The target is eukaryotic elongation factor 2 kinase-like isoform X1 from Crustacea, possibly a single domain of it.

Target sequence: MTYAAEAGDRAAMIFLAKVYDTGLNLGTRVRSWTEAVRLYSKAVAALTEMDDDGHFDGTMDDPQYQLIARQAEMYRDGGFGLEINYVKAAELFSTAADDAMESMKGRIASKYYELAEEMSALAEEA

Starting minibinder: MSREKKLIERIVKMIVSILKNGDDEDFDALKRYVKRQNLSKETIEKLIKIFEEYKKEHGNSSKFLDRFLKFLKELYEKKQ

Backbone model:
């Protein structure tokens, strides 16, 4: 299962990220949200570099905005070695929203913009 | 140059899609997206011109077109 992720394949990186995210099929690994966000981030970066015309062409199975939003959720909630970070969560939700909007997913984008605003409010802490 | 043109085209596609099949949530998302792009006054002016011409050519059968034009003009006035 993990051999393809070591080759840098986007699909394999996403698969391995989901293993660390969910805790399913860990084998000898330990569930780790630090590893999950690292791999999700690499998968997002890999596609962006391949399509350098100002935006990616995306795949329907794992759209960029889903991968970005999952990272934001992990920073929002914390756990499995990852500390809560509302500033990072806000940045990631905003980035996911922009990508969702560019993919013509306005309702998804609206939800992510609202979450980003909520994270920013939490980061400011009154 | 090419980046500004692509961004204008993307925004045009977004609002046209909303005029056809969108709702208030889609429209609110578009406004947030446009604000985040930090458009220059020149780019905002180009968008205003595009949608004023669109309005003349197609009439105004959607509440979103007038609302978007108002939004762009407000954004233009606040810039700088």
């Amino acid at each position: 299962m993990t051999y393809a992720a070591e080759a840098g394949d986007r699909a394999a990186m996403i698969f391995l990220a989901k293993v660390y995210d969910t805790g399913l099929n860990l084998g000898t690994r330990v569930r780790s949200w630090t590893e999950a966000v690292r791999l999700y981030s690499k998968a997002v970066a890999a596609l962006t570099e391949m399509d350098d015309d100002g935006h990616f062409d995306g795949t329907m199975d794992d759209p960029q905005y889903q991968l970005i939003a999952r990272q934001a959720e992990m920073y929002r909630d914390g756990g499995f070695g990852l500390e809560i970070n509302y500033v990072k969560a806000a940045e990631l939700f905003s980035t996911a929203a922009d990508d969702a909007m560019e993919s013509m997913k306005g309702r998804i984008a609206s939800k992510y913009y609202e979450l980003a605003e909520e994270m920013s409010a939490l980061a400011e802490e009154a | 140059m090419s980046r500004e043109k692509k961004l204008i085209e993307r925004i045009v596609k977004m609002i046209v899609s909303i005029l056809k099949n969108g709702d208030d949530e889609d429209f609110d998302a578009l406004k947030r997206y446009v604000k985040r792009q930090n458009l220059s006054k020149e780019t905002i002016e180009k968008l205003i011109k595009i949608f004023e011409e669109y309005k003349k050519e197609h009439g105004n059968s959607s509440k979103f077109l007038d609302r978007f034009l108002k939004f762009l003009k407000e954004l233009y006035e606040k810039k700088q």

None of these binders was made or tested; all structures and binding effects are predictions.

## Mutant 1

Relative to the starting design, Glu25→Ile + Asp28→Asn + Glu52→Leu was predicted to bind about the same. Position 25, in the binder's second helix, gave up a salt bridge to target Arg107 and lay against target Met104 instead. Binder Ile18 also reached that methionine, so hydrophobic contact may have offset the lost charge pair. Positions 28 and 52 made no lasting contact. The starting sequence remained the working design.

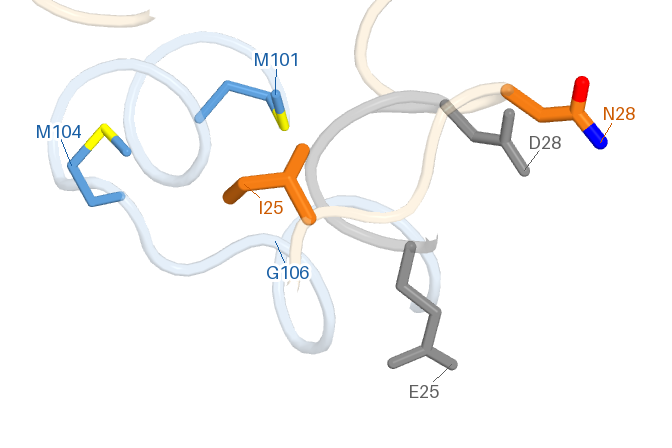
Glu25→Ile and Asp28→Asn near target Met101, Met104 and Gly106, with old side chains gray, new ones orange and target residues blue. These views use one predicted model apiece and draw its polar contacts as dashes; only those that persist from model to model count as bonds in the text.

## Mutant 2

Given Lys13→Ile + Ala29→Ile + Gln37→Phe, binding was expected to be greatly diminished. No reliable complex emerged. Lys13 had contacted target Met104, and Gln37 had only grazed target Asp98. Ala29 had sat against target Gly106 and Ser110, where a branched side chain may not fit.

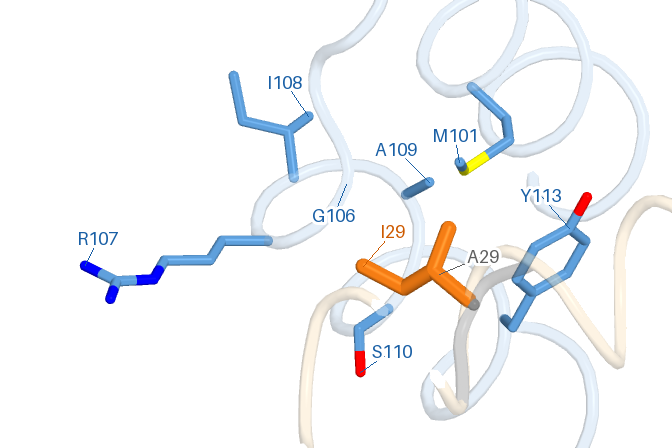
Ala29→Ile overlaid on the earlier pose, near target Gly106, Ala109 and Ser110.

## Mutant 3

Glu25→Asp + Ala29→Pro + Gln37→Glu rendered the binder far less sticky in the prediction. Its placement was uncertain. Proline could have distorted helix 2, while the shorter aspartate might have struggled to reach target Arg107.

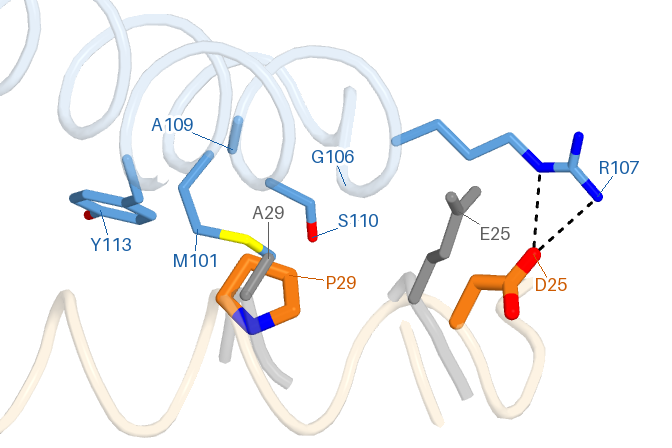
Ala29→Pro and Glu25→Asp near target Gly106, Arg107 and Ser110.

## Mutant 4

The modelled interaction of Arg10→Ala + Ala29→Gln + Arg36→Asn lost much of its strength. No dependable arrangement was found. Arg10, in helix 1, had paired with target Glu102, and Arg36, in helix 2, with target Asp98. Removing both charges while enlarging position 29 offered several possible causes.

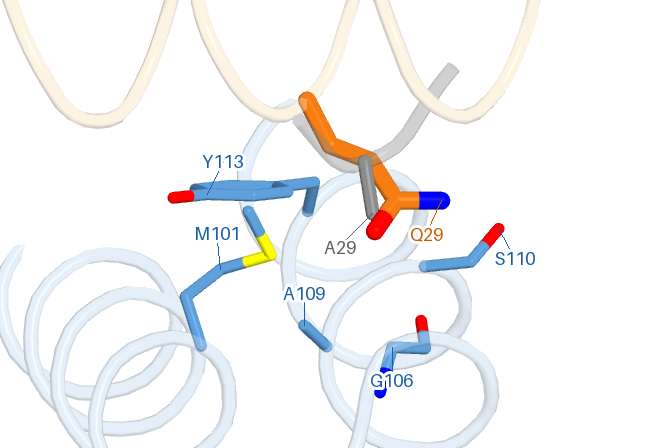
Ala29→Gln near target Met101, Gly106 and Ser110.

## Mutant 5

Following Arg10→Glu + Met14→Arg + Asp26→Asn, the binder was predicted to bind much more weakly. It could not be placed reliably. Glu10 presumably repelled target Glu102, and Arg14 brought a long, charged side chain to where methionine had nestled against target Met101 and Met104.

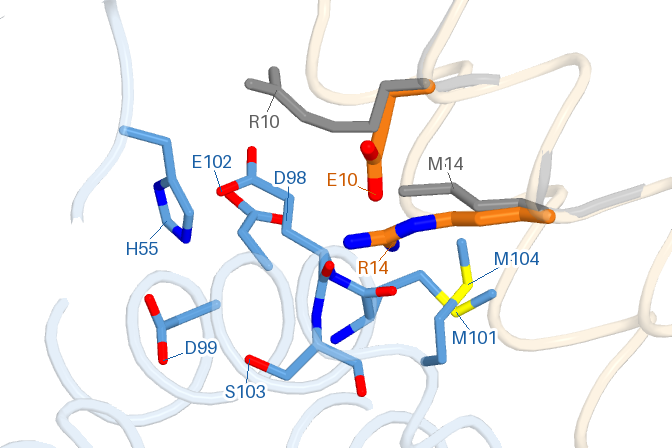
Met14→Arg and Arg10→Glu overlaid on the earlier pose, near target Met101, Glu102 and Met104.

## Mutant 6

Relative to the working design, Lys6→His + Ala29→Arg + Tyr33→Val was predicted to bind far worse. The complex was poorly defined. Tyr33, in helix 2, had covered target Asp98, Met101 and Glu102 and hydrogen-bonded to the last. Valine lacks both that reach and the hydroxyl, and Arg29 may have added crowding.

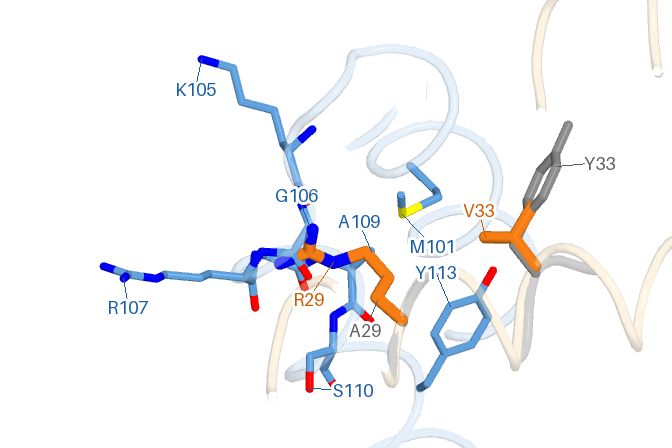
Ala29→Arg and Tyr33→Val overlaid on the earlier pose, near target Met101, Gly106 and Tyr113.

## Mutant 7

With Arg10→Glu + Asp23→Phe + Arg32→Leu, diminished binding was expected. All three positions lost salt bridges, to target Glu102, Arg107 and Glu117 respectively, and binder Glu25 also lost its bridge to target Arg107. Leu32 still met target Tyr113, but Phe23, in a loop, found no steady partner to compensate.

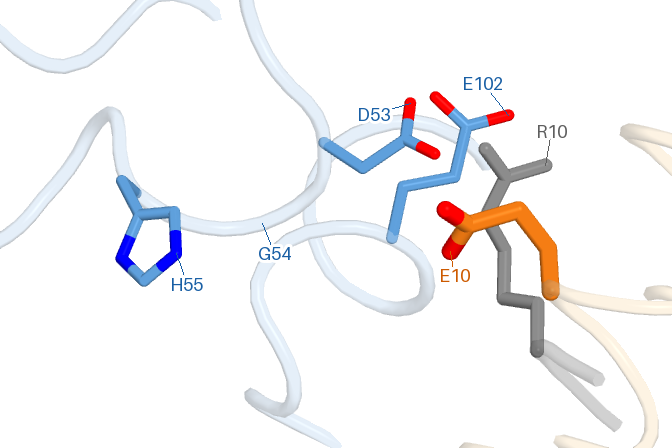
Arg10→Glu near target His55 and Glu102.

## Mutant 8

Lys6→His + Arg10→Tyr + Arg36→Asn left the modelled binder far less sticky. Tyr10 still touched target Glu102, and Asn36 hydrogen-bonded to target Ser94 and Asp98, but both salt bridges were gone. Binder Ala29 also left target Gly106 and Ser110. Neutral contacts apparently could not replace all positive charge at this acidic patch.

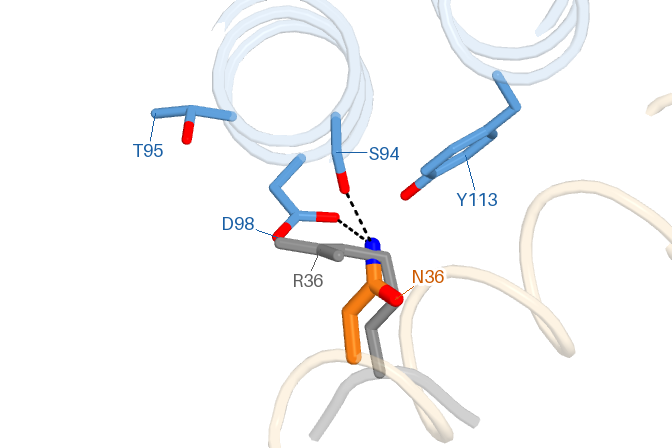
Arg36→Asn near target Ser94, Asp98 and Tyr113.

## Mutant 9

The predicted interaction of Lys6→Arg + Met14→Ser + Arg32→Thr lost strength. Ser14 only brushed target Met101 and Met104, perhaps being too short. Thr32 kept contact with target Tyr113 but lost the bridge to target Glu117. Binder Arg10 stopped pairing with target Glu102, while Arg6 merely grazed target Asp52.

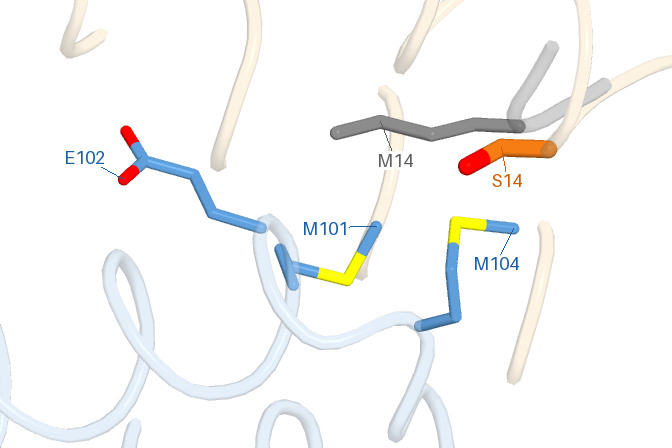
Met14→Ser near target Met101, Glu102 and Met104.

## Mutant 10

After Asp23→Trp + Asp26→Ile + Ala29→Val, much weaker binding was predicted. Trp23 reached target Met104, Ile26 met target Met101, and Val29 touched target Met101, Ser110 and Tyr113. However, both salt bridges to target Arg107 disappeared. The added bulk may have kept helix 2 from seating near target Gly106.

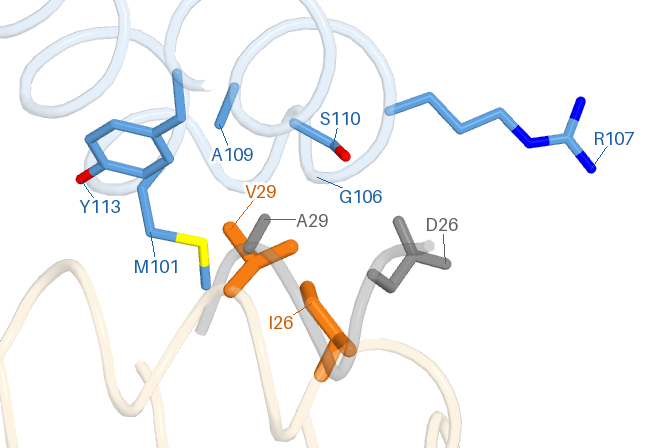
Ala29→Val and Asp26→Ile near target Met101, Gly106 and Ser110.

## Mutant 11

Relative to the working design, Met14→Asn + Glu25→Ile + Asp26→Ala was predicted to bind better. Asn14 kept contact with target Met101 and Met104 and added a hydrogen bond to the backbone of the former. Ala26 settled against target Gly106, which aspartate had only skimmed. Ile25 lost its salt bridge but lay along target Arg107, as did binder Asp23. The new hydrogen bond and closer fit plausibly helped, though no mutation was isolated. This became the working design.

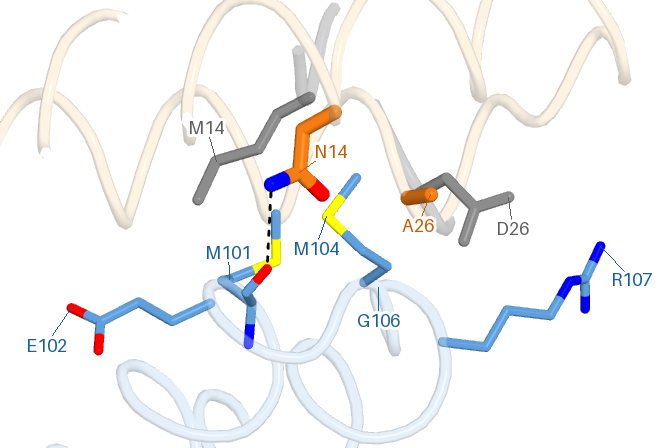
Met14→Asn and Asp26→Ala near target Met101, Met104 and Gly106.

## Mutant 12

Given Lys6→Arg + Arg10→Ile + Ile15→Met, improved binding was expected. Ile10 stayed against target Glu102, while Arg6, one helical turn away, took over the salt bridge. The acid thus had both a charged partner and a nonpolar neighbour, which may explain the gain. Met15 made no lasting target contact. All three mutations were carried into the working design.

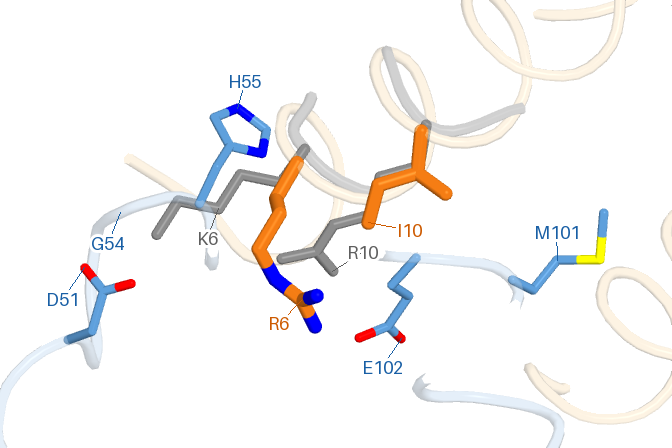
Arg10→Ile and Lys6→Arg near target His55 and Glu102.

## Mutant 13

Glu9→Asp + Lys13→Glu + Ala26→Glu made the binder about equally sticky in the prediction. Position 13 touched target Met104 with either charge, suggesting that its carbon chain made the contact. Glu26 moved from target Gly106 to Arg107, while Asp9 stayed off the interface. The working design was unchanged.

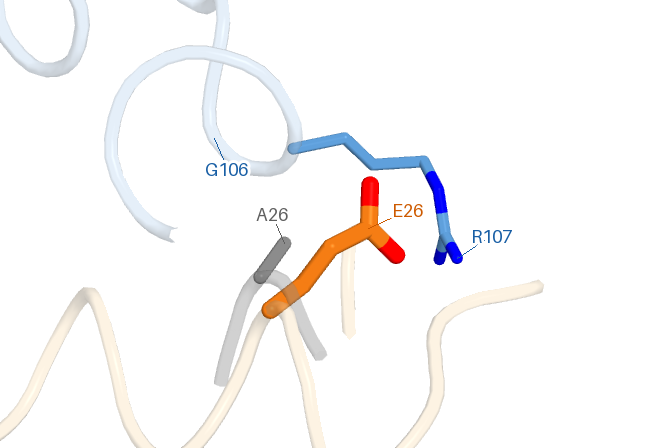
Ala26→Glu near target Gly106 and Arg107.

## Mutant 14

The computed interaction of Lys13→Gln + Arg32→His + Val34→Thr roughly kept its strength. Gln13 still met target Met104, and Thr34 had no steady target partner. His32 retained contact with target Tyr113 without bridging to target Glu117, so that salt bridge appeared dispensable here. These mutations were not adopted.

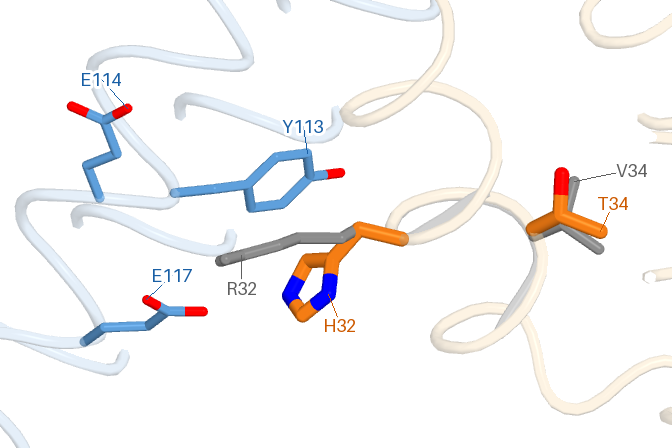
Arg32→His and Val34→Thr, with target Tyr113, Glu114 and Glu117.

## Mutant 15

Following Leu30→Phe + Tyr33→Phe + Arg36→Glu, the binder was predicted to bind far more weakly. No trustworthy complex was obtained. Glu36 presumably faced repulsion from target Asp98, and Phe33 lacked the hydroxyl that had bonded to target Glu102. Phe30 also added bulk where leucine had rested on target Met101.

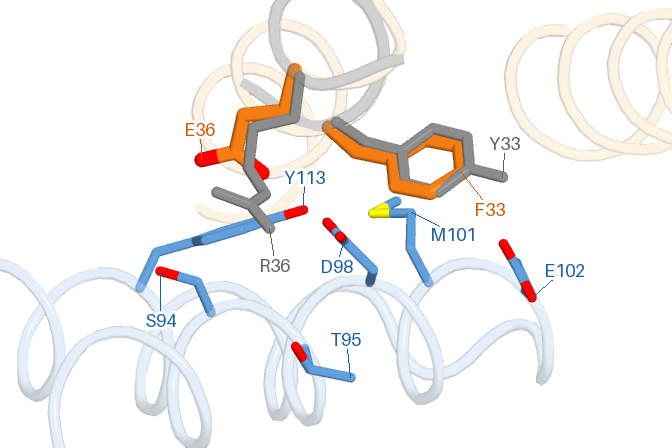
Tyr33→Phe and Arg36→Glu overlaid on the earlier pose, near target Asp98 and Glu102.

## Mutant 16

Relative to the working design, Met1→Trp + Ile10→His + Leu30→Asp was predicted to bind far worse. His10 still touched target Glu102, but binder Arg6 abandoned that acid for target Asp52. Asp30 put a charge against target Met101, likely a poor substitute for leucine. Trp1 stayed clear of the target.

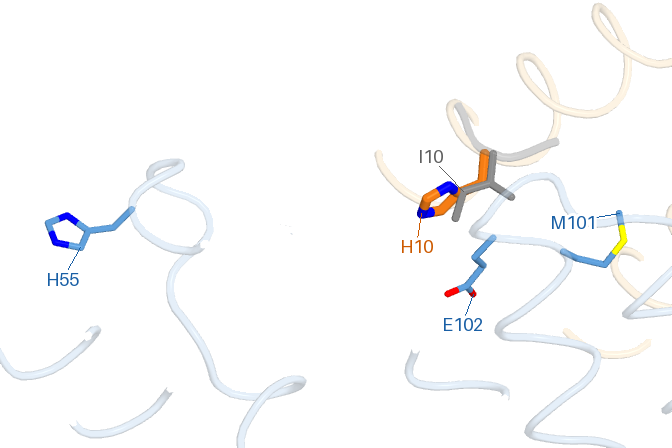
Ile10→His near target His55, Met101 and Glu102.

## Mutant 17

With Ile10→Glu + Arg32→Met + Tyr33→Trp, greatly diminished binding was expected. Glu10 scarcely reached target Glu102, and binder Arg6 lost its bridge there. Trp33 extended to target Tyr113 but lost the hydrogen bond to target Glu102, leaving that acid without either polar partner, a likely cost. Met32 kept target Tyr113 but not Glu117.

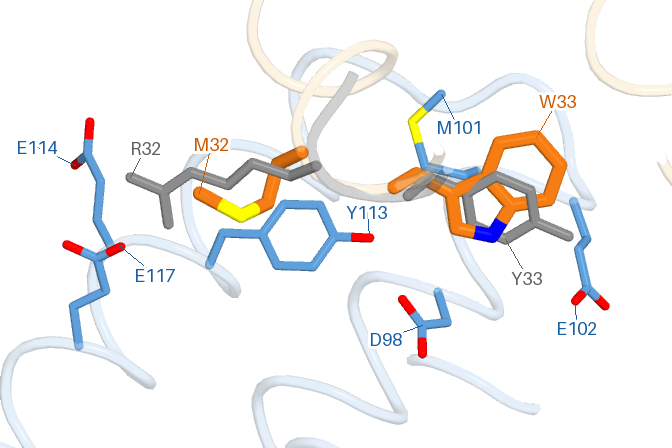
Tyr33→Trp and Arg32→Met near target Glu102, Tyr113 and Glu117.

## What the predictions favored

The best design overall was mutant 12, carrying Lys6→Arg + Arg10→Ile + Met14→Asn + Ile15→Met + Glu25→Ile + Asp26→Ala. Its interface was modelled confidently, and it was predicted to bind better than the starting design.

Final sequence: MSREKRLIEIIVKNMVSILKNGDDIAFDALKRYVKRQNLSKETIEKLIKIFEEYKKEHGNSSKFLDRFLKFLKELYEKKQ

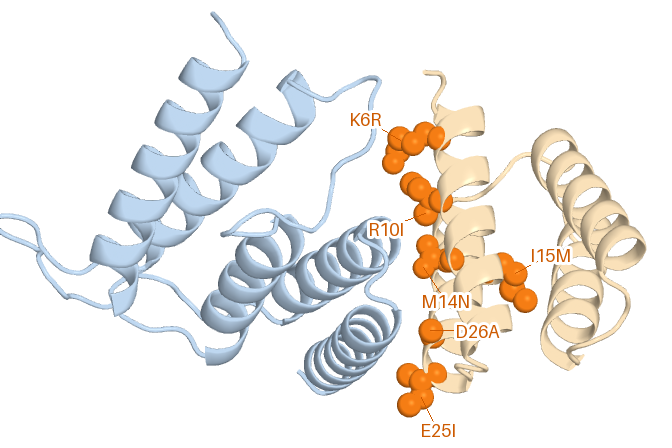
The final complex, with the target pale blue, the binder pale orange and side chains that differ from the start as orange spheres.

The predictions favored positive partners for the target's acids: binder Arg36 for target Asp98, and binder Arg6 for target Glu102, supported by binder Ile10 and the hydroxyl of Tyr33. Around target Met101, they favored a nonpolar binder Leu30 and a backbone hydrogen bond from binder Asn14. Target Arg107 was well served by binder Asp23 with Ile25 alongside. Binder positions 13, 26 and 32 tolerated some variation.

Every mutant that replaced binder Ala29, Leu30, Tyr33 or Arg36 fared far worse, although always alongside other mutations. The predictions therefore favored keeping those residues, and avoiding bulk at binder position 29, acids at positions 10, 30 and 36, and large hydrophobic groups in place of Asp23.